# Reshaping a nanobody against tRNA 2-thiouridine synthesizing protein E

The starting design is a nanobody modelled with all three binding loops (CDRs) against a largely helical face of its target, tRNA 2-thiouridine synthesizing protein E from Paucidesulfovibrio. Every structure and binding verdict here comes from computation, not measurement.

Target sequence: MATVEFNGKSFEVDEDGFLQSFDGWNPDWVEYVKEQEGIAEITDDHQKVIEFLQDYYKKNGIAPMVRILSKVTGFKLKQIYELFPSGPGKGACKMAGLPKPTGCV

Starting nanobody: EVQLVESGGGLVQAGGSLGLSCSASGLKFGSFAMGWYRQAPGKQREFVARILYSGYTEYADTVKGRFTISRDNAKNTVYLQMNSLKPEDTAVYYCSSEYGPSAEYWGQGTLVTVSS

Here is the predicted structure of the unmutated complex.
Amino acid sequence: MATVEFNGKSFEVDEDGFLQSFDGWNPDWVEYVKEQEGIAEITDDHQKVIEFLQDYYKKNGIAPMVRILSKVTGFKLKQIYELFPSGPGKGACKMAGLPKPTGCV
Amino acid sequence: EVQLVESGGGLVQAGGSLGLSCSASGLKFGSFAMGWYRQAPGKQREFVARILYSGYTEYADTVKGRFTISRDNAKNTVYLQMNSLKPEDTAVYYCSSEYGPSAEYWGQGTLVTVSS
């Protein structure tokens, strides 16, 4: 268990840098992960992906499969990697504040 | 701090139309999901409509086909167009916003009265 300090906020993370709990998420986490990923700015398309991931997780308790993410958002896998350089798991799900998923996304 | 301010409520005759709006301030990266709930006197607050940042919408069965929710993400504003109004639609309408895992924000409500 580790703690990340960013913009005066503290975040509890696992060994791979995912939030320990979704309840620890706030908007400054998005900014932190943006900087770690080298993303210049968070666009409308980023927000659409983050929102879907959070909504799906609240309803289902797990992250969606990439096929479901792509179907609902309309973004193909290539577009998801363009938005999130580390991909749907280590990029998008991490930024959305989902705990490290086992075998999904 | 996040604040939600509704407007557009009023008195309208049955069969008429009315548009509500709700402006949000204090949000970072826009509001994720915004919606409308309503509460008639003596009843529990009930879901009316919800719109995601992506534009995806959900409606209560009782309003499908009559109400349309939309949003302007640049203005952080959500709208509810209510058509073919019935006396049963009389209620205080509350704007809501979900922001992350547990944050839920509510406006003060705007009264809609539909006369027969």
């Amino acid at each position: 268990m580790a703690t990340v300090e960013f913009n005066g906020k503290s975040f509890e993370v696992d060994e791979d840098g995912f939030l320990q709990s979704f309840d620890g998420w706030n908007p400054d986490w998005v900014e932190y992960v943006k900087e770690q990923e080298g993303i210049a700015e968070i666009t409308d398309d980023h927000q659409k992906v983050i929102e879907f991931l959070q909504d799906y997780y609240k309803k289902n308790g797990i992250a969606p499969m990439v096929r479901i993410l792509s179907k609902v958002t309309g973004f193909k896998l290539k577009q998801i990697y363009e938005l999130f350089p580390s991909g749907p798991g280590k990029g998008a799900c991490k930024m959305a504040g989902l705990p490290k998923p086992t075998g999904c996304v | 701090e996040v604040q939600l301010v509704e407007s557009g409520g009023g008195l309208v005759q049955a069969g008429g139309s009315l548009g509500l709006s709700c402006s949000a301030s204090g949000l970072k990266f826009g509001s994720f999901a915004m919606g409308w709930y309503r509460q008639a006197p003596g009843k529990q607050r009930e879901f009316v409509a919800r719109i995601l940042y992506s534009g995806y919408t959900e409606y209560a069965d009782t309003v499908k086909g009559r109400f349309t929710i939309s949003r302007d993400n640049a203005k952080n504003t959500v709208y509810l167009q209510m058509n073919s109004l019935k006396p049963e639609d009389t209620a205080v309408y509350y704007c809501s916003s979900e922001y992350g895992p547990s944050a839920e924000y509510w406006g003060q409500g705007t009264l809609v009265t539909v006369s027969s």

Residues are numbered sequentially along each chain, not by an antibody scheme. CDR1 lies against the target's Trp25, Pro27 and neighbors, CDR2 follows an acidic stretch through Asp44, Glu51 and Asp55, and CDR3 reaches Phe22, Asp23 and Lys58. Each step alters the nanobody's parent sequence, meaning the best design so far, and is compared with it.

## Step 1: Phe29 to Tyr, Tyr53 to Phe, Tyr99 to His

Phe29 packs against the target's Pro27, Val30, Ile42 and Gln47. Tyr53 hydrogen-bonds to target Asp44, and Tyr99 rests on target Pro27. Is predicted binding increased, decreased or unchanged?

Result: Increased, and this becomes the parent sequence. Tyr29 hydrogen-bonds to target Glu31, and both it and His99 reach target Trp25, while Phe53 gives up Asp44. The new hydroxyl may anchor CDR1, though no substitution is tested alone.

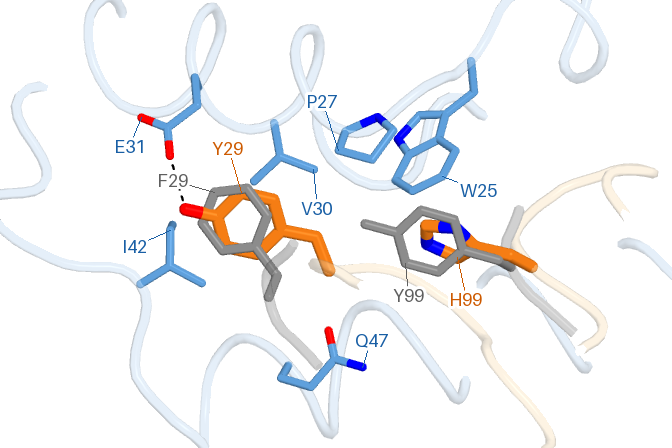
Phe29 to Tyr and Tyr99 to His near Trp25, Pro27 and Glu31, with old side chains gray, new ones orange and target residues blue. In every panel, a dashed line is a polar contact in that particular model; the text follows the consensus of the predictions, so the two can differ.

## Step 2: Leu52 to Tyr, Phe53 to Ile

Leu52 grazes the target's Glu51 and Asp55. Phe53 lies against target Gln47, and its backbone bonds to Glu51. Is the variant predicted to bind worse than the parent sequence?

Result: Yes, worse. Tyr52 only brushes Asp55, and Ile53 trades Gln47 for packing on Glu51. The backbones of binder residues 53 and 54 stop bonding to Glu51, which probably loosens CDR2.

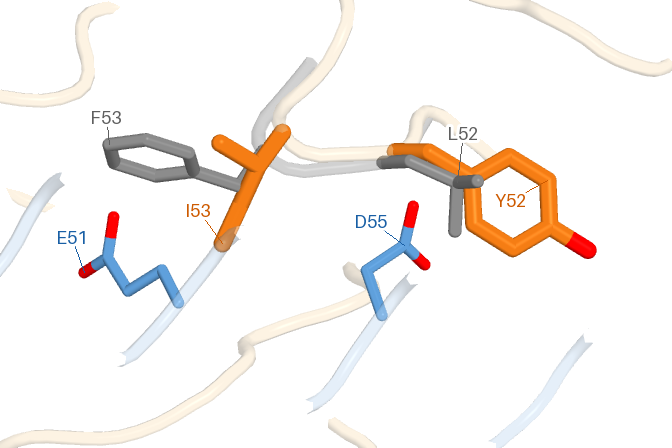
Phe53 to Ile and Leu52 to Tyr, overlaid near target Glu51 and Asp55.

## Step 3: Tyr29 to Ile, Ser31 to Lys

Tyr29 covers the target patch around Pro27 and bonds to Glu31. Ser31 hydrogen-bonds to target Gln54 and Asp55. Which way does predicted binding move?

Result: Sharply downward, with no reliable placement on the target. Isoleucine lacks tyrosine's ring and hydroxyl, and lysine may be too long for serine's place.

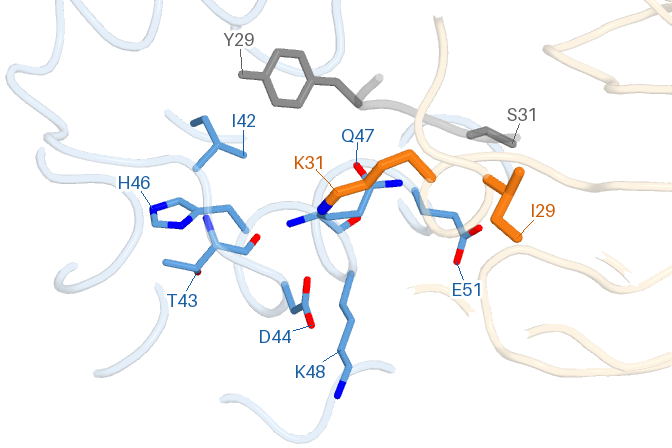
Tyr29 to Ile and Ser31 to Lys, overlaid near target Ile42, Gln47 and Glu51.

## Step 4: Ser54 to Asp, Gly100 to Ser

Both residues make backbone hydrogen bonds, Ser54 to target Glu51 and Gly100 to target Lys58. Do the predictions make this variant worth synthesizing for tighter binding?

Result: No, it probably binds far worse, and no convincing complex emerges. Asp54 may be repelled by Glu51, or CDR3 may need glycine's backbone freedom.

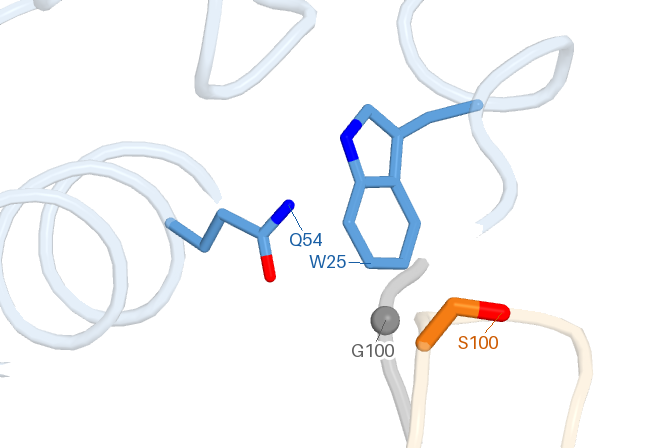
Gly100 to Ser, overlaid near target Trp25 and Gln54.

## Step 5: Tyr29 to Ile, Gly30 to Tyr, Pro101 to Val

Tyr29 bonds to target Glu31, the Gly30 backbone bonds to target Gln47, and Pro101 nestles against target Phe22, Asp23 and Trp25. Is the variant expected to be stickier?

Result: No, much less sticky, and its position is uncertain. Two packing rings disappear and a bulky one replaces glycine, so any of the three could be responsible.

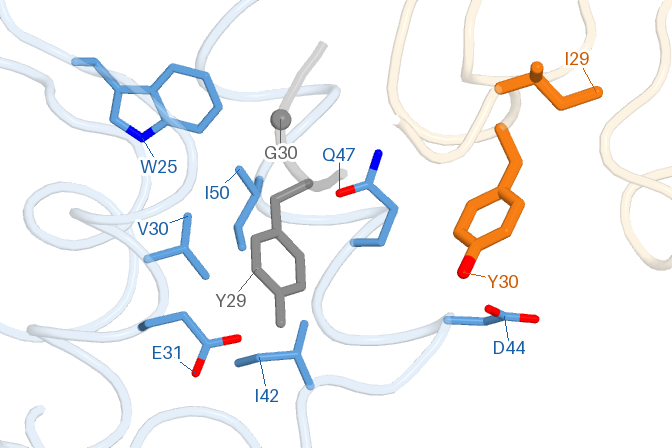
Tyr29 to Ile and Gly30 to Tyr, overlaid near target Trp25, Glu31 and Gln47.

## Step 6: Ser31 to Thr, Phe53 to Arg

Ser31 meets the target's Glu51, Gln54 and Asp55, while Phe53 packs against target Gln47. How would you classify the predicted effect on binding?

Result: Increased, and both substitutions enter the parent sequence. Arg53 forms salt bridges with target Asp44 and Glu51 and packs along Gln47 and Lys48. Thr31 hydrogen-bonds to Gln54, and binder Arg50 regains a salt bridge to Asp55. A long, positive side chain plausibly suits this acidic helix, though threonine may share the credit.

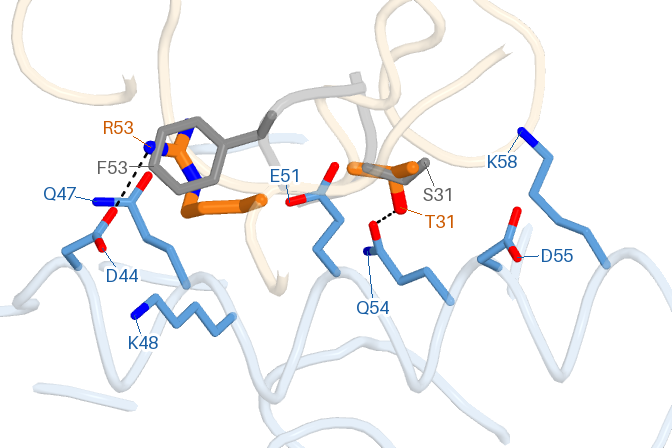
Phe53 to Arg and Ser31 to Thr beside target Asp44, Glu51 and Gln54.

## Step 7: Leu52 to Asn, Thr57 to Lys

Leu52 now packs against the target's Glu51, Phe52 and Asp55, whereas Thr57 has no lasting contact. Is this a weaker binder in the model?

Result: Yes, weaker. Asn52 scarcely reaches Asp55, Lys57 finds no steady partner, and binder Arg50 loses its salt bridge. The likely cost is leucine's nonpolar packing.

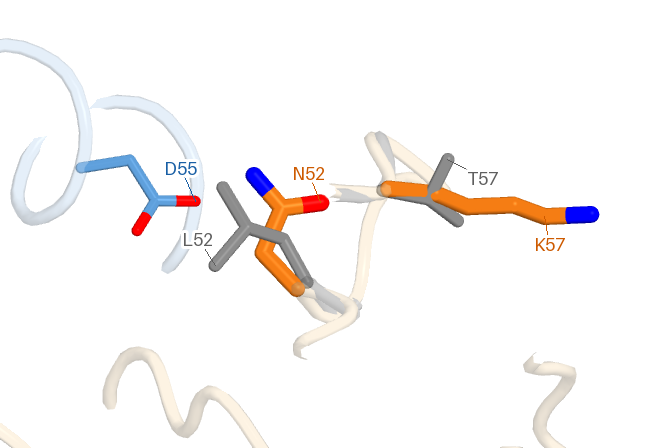
Leu52 to Asn and Thr57 to Lys, overlaid near target Asp55.

## Step 8: Gly30 to Asp, Tyr56 to Phe

Gly30 lightly touches the target's Trp25, Ile50, Glu51 and Gln54, and Tyr56 leans on target Val72. In which direction does computed binding shift?

Result: Steeply downward. Asp30 gains a backbone bond to target Gln47, but Phe56 leaves Val72 and binder Thr31 loses its packing on Glu51 and a hydrogen bond to Gln54. Negative charge near Glu51 may hurt, though the contacts hardly explain so large a drop.

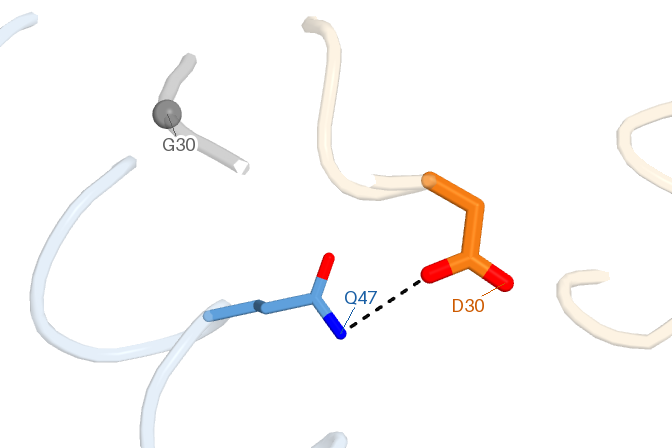
Gly30 to Asp, overlaid near target Gln47.

## Step 9: Arg50 to Ser, Ser54 to Asp

Arg50 pairs with target Asp55 but also lies near the positive Lys59. Ser54 skims target Lys48 and Val72. If tighter binding is the goal, is this variant worth making?

Result: No, it is predicted to bind far worse and has no dependable pose. Removing a positive charge and adding a negative one probably suits this acidic surface poorly.

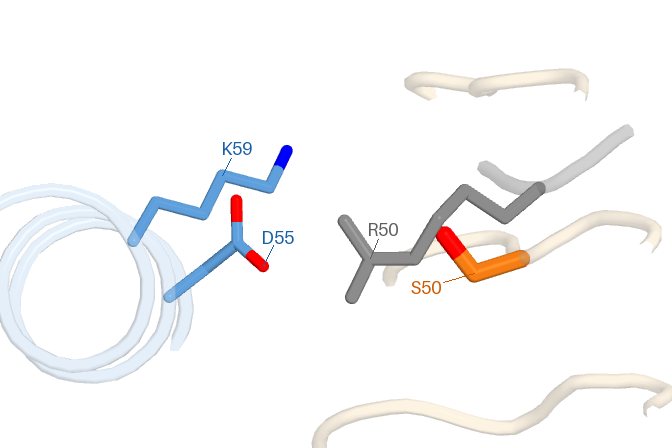
Arg50 to Ser beside target Asp55 and Lys59.

## Step 10: Thr31 to Ser, Pro101 to Lys

Thr31 touches target Glu51 and bonds to Gln54. Pro101 sits against target Phe22, Asp23 and Trp25. Does the model make this variant stickier?

Result: No, far less sticky, with no trustworthy placement. Earlier designs dock with Ser31, so suspicion falls on Lys101, a flexible, charged replacement for a rigid ring beside aromatic residues.

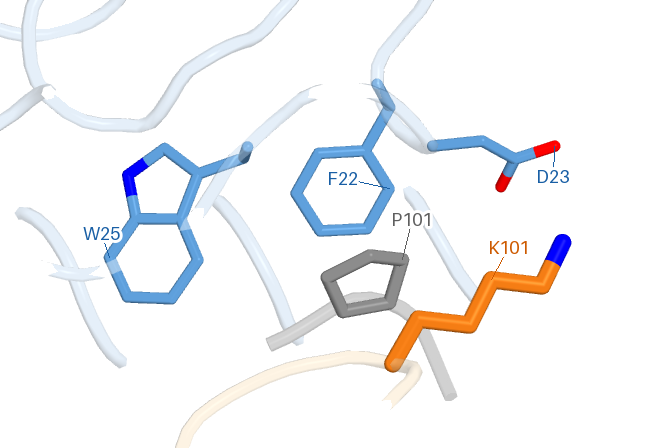
Pro101 to Lys, overlaid near target Phe22, Asp23 and Trp25.

## Step 11: Phe32 to Ile, Tyr56 to Thr

Phe32 now contributes only a backbone bond to target Glu51, and Tyr56 packs against target Val72. Does predicted binding increase, decrease or hold steady?

Result: It increases, and the pair joins the parent sequence. Ile32 packs against target Gln54 and Asp55, while Thr56 only grazes Val72. Binder Tyr29 regains Trp25, and Arg53 adds a hydrogen bond to Gln47. The compact isoleucine may fit the helix better, though its effect cannot be separated from that of Thr56.

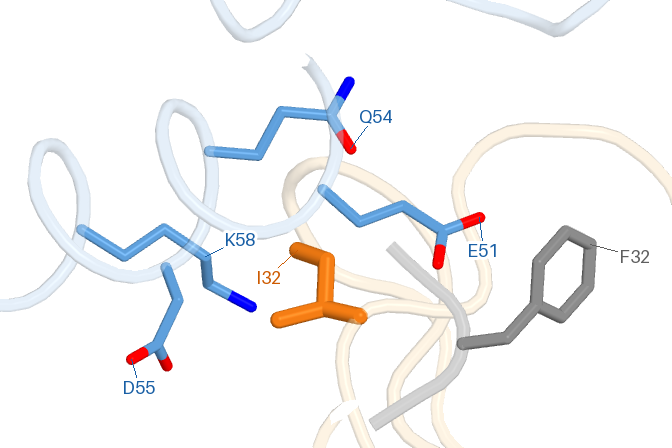
Phe32 to Ile beside target Glu51, Gln54 and Asp55.

## Step 12: Ile32 to Met, Arg53 to His

Ile32 rests on target Gln54 and Asp55, and Arg53 bridges target Asp44 and Glu51. Is the variant computed to bind worse than the parent sequence?

Result: Yes, much worse. Met32 makes only glancing contact, and His53 keeps Gln47 packing and a backbone bond to Glu51 but no salt bridge. Histidine, shorter and mostly neutral, probably cannot stand in for arginine. Binder Leu52 also loses its packing.

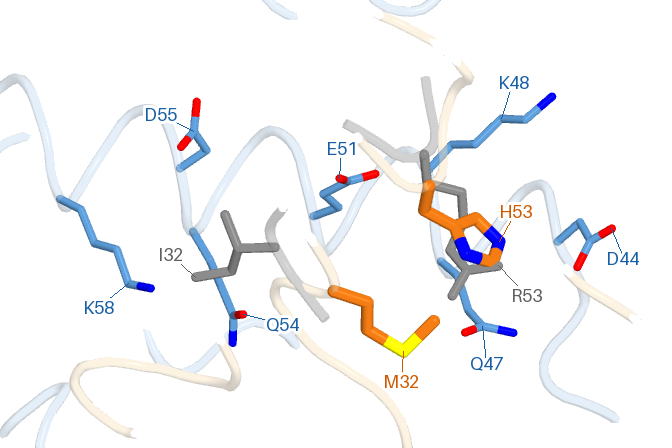
Arg53 to His and Ile32 to Met beside target Asp44, Glu51 and Gln54.

## Step 13: Tyr29 to Met, Arg53 to Gln, Gly100 to Asn

Tyr29 bonds to target Glu31, Arg53 pairs with target Asp44 and Glu51, and the Gly100 backbone holds target Lys58. Which way does modelled binding go?

Result: Far downward, without a credible complex. All three loops change at a contact point, so the cause could lie in any of them.

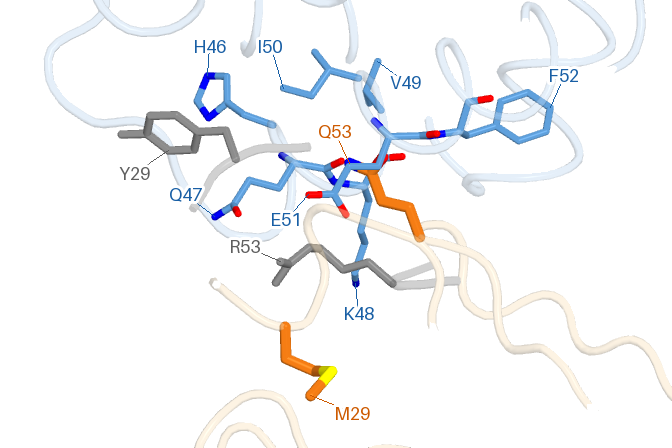
Tyr29 to Met and Arg53 to Gln, overlaid near target Gln47, Lys48 and Glu51.

## Step 14: Lys28 to Thr, Leu52 to Ser, Glu58 to Tyr

Lys28 touches target Pro27, and Leu52 packs against target Phe52 and Asp55. Glu58 pairs with target Lys59, close to the like-charged Asp55. Is this a candidate for synthesis?

Result: No, binding is predicted to be far weaker, and the pose is unresolved. Losing leucine's packing or the Lys59 salt bridge could explain it.

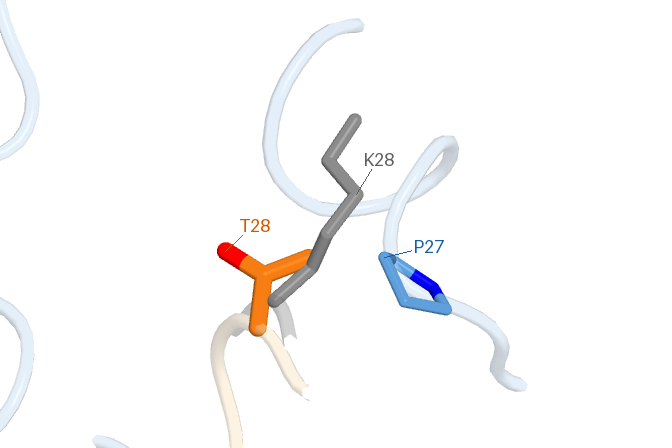
Lys28 to Thr beside target Pro27.

## Step 15: Lys28 to Val, Tyr29 to Met

Both residues contact target Pro27, and Tyr29 also reaches Trp25, Val30, Glu31, Ile42 and Gln47. Should we expect a stickier nanobody?

Result: No, it is predicted to be much less sticky and has no settled position. As with isoleucine, losing the ring and hydroxyl at 29 is the likely problem, although Val28 may contribute.

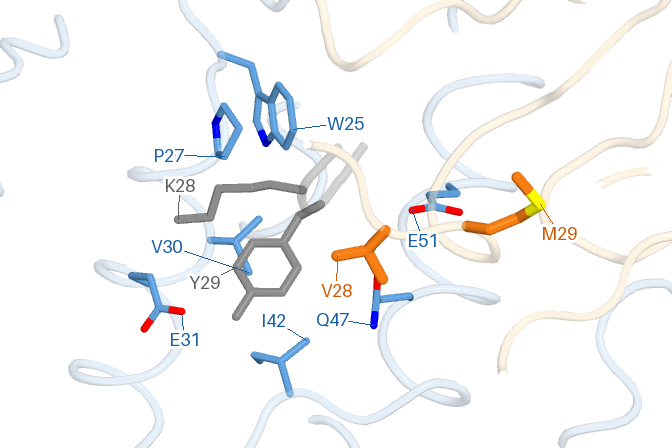
Tyr29 to Met and Lys28 to Val, overlaid near target Trp25, Pro27 and Glu31.

## Step 16: Thr31 to Asp, Arg53 to Thr

The Thr31 backbone bonds to target Glu51, which also pairs with Arg53. Is computed binding increased, decreased or unchanged?

Result: Greatly decreased, with no reliable docking. Glu51 loses a positive partner and gains a negative neighbor, probably a poor exchange on both counts.

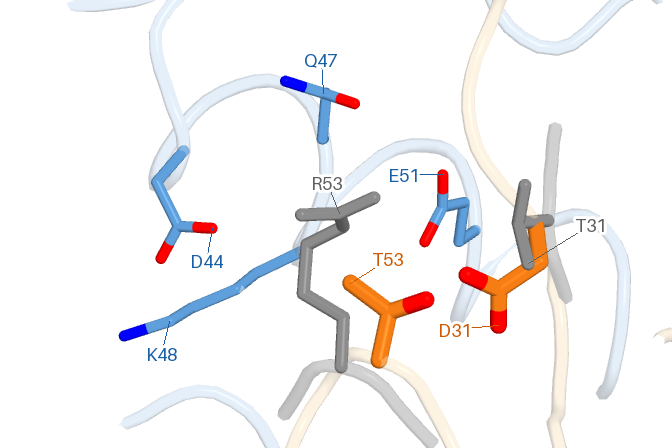
Arg53 to Thr and Thr31 to Asp, overlaid near target Asp44 and Glu51.

## Step 17: Ile32 to His, Arg53 to Lys, Glu58 to Tyr

Ile32 packs against target Gln54 and Asp55, Arg53 spans target Asp44 and Glu51, and Glu58 pairs with target Lys59. Is the predicted binding worse?

Result: Yes, far worse, and the placement is doubtful. Lysine keeps the charge but lacks arginine's broad hydrogen-bonding tip. That may matter, but so may the other two substitutions.

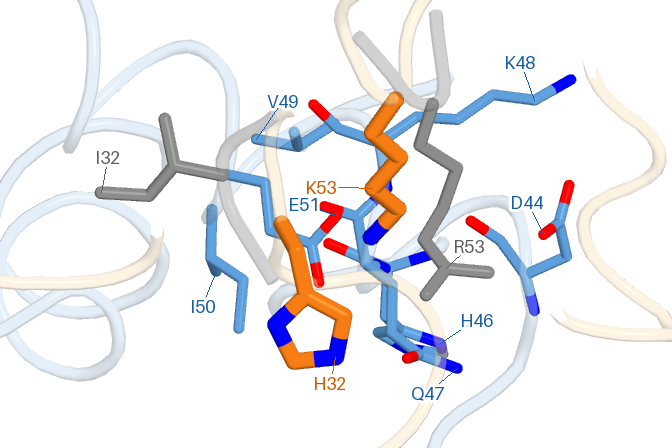
Arg53 to Lys and Ile32 to His, overlaid near target Asp44, Gln47 and Glu51.

## Step 18: Gly30 to Arg, Leu52 to Ile, Pro101 to Val

The Gly30 backbone bonds to target Glu51, Leu52 lies on target Phe52 and Asp55, and Pro101 meets target Phe22, Asp23, Trp25 and Lys58. What is the direction of any predicted change?

Result: Strongly downward, with no convincing pose. Arginine may crowd glycine's place, and the branched isoleucine and valine may reshape their loops.

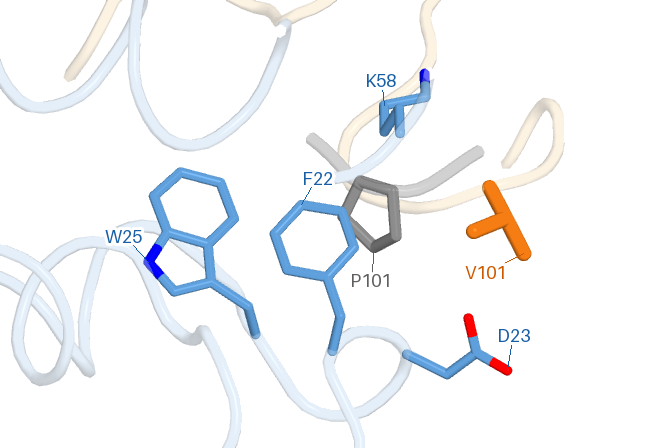
Pro101 to Val beside target Phe22, Trp25 and Lys58.

## What this target wants

The best design is the one from step 11, carrying Tyr29, Thr31, Ile32, Arg53, Thr56 and His99. It is predicted to bind far better than the starting design, with moderate confidence in the modelled interface.

Final nanobody: EVQLVESGGGLVQAGGSLGLSCSASGLKYGTIAMGWYRQAPGKQREFVARILRSGTTEYADTVKGRFTISRDNAKNTVYLQMNSLKPEDTAVYYCSSEHGPSAEYWGQGTLVTVSS

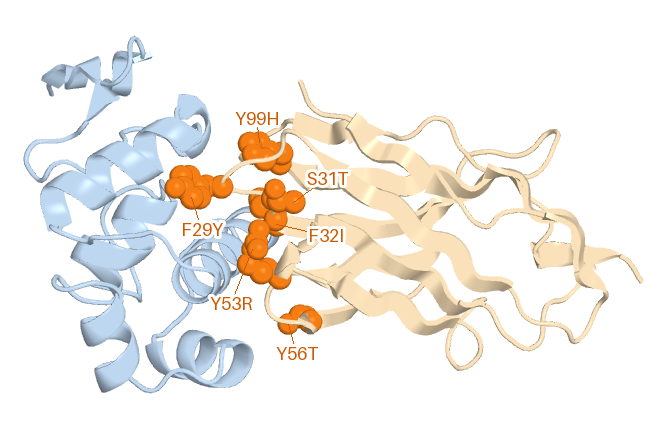
The final complex, with the target pale blue, the nanobody pale orange and side chains that differ from the start as orange spheres.

Because substitutions always come in groups, these preferences are inferences. In CDR1, the predictions favor tyrosine at 29, covering the target's Trp25, Pro27, Val30 and Ile42 while bonding to Glu31. They also favor glycine at 30, a small polar residue at 31, and compact, nonpolar isoleucine at 32 against target Gln54 and Asp55.

In CDR2, they favor complementary charge: Arg53 for target Asp44 and Glu51, Arg50 for Asp55, and Glu58 for Lys59, with Leu52 packing against target Phe52. A large ring at 56 appears dispensable. In CDR3, His99, Gly100 and Pro101 hold the target's Trp25 patch and Lys58.

The predictions disfavor aspartate at 30, 31 or 54 near the acidic helix, nonaromatic residues at 29, and replacing Leu52, Arg53, either interface glycine or Pro101.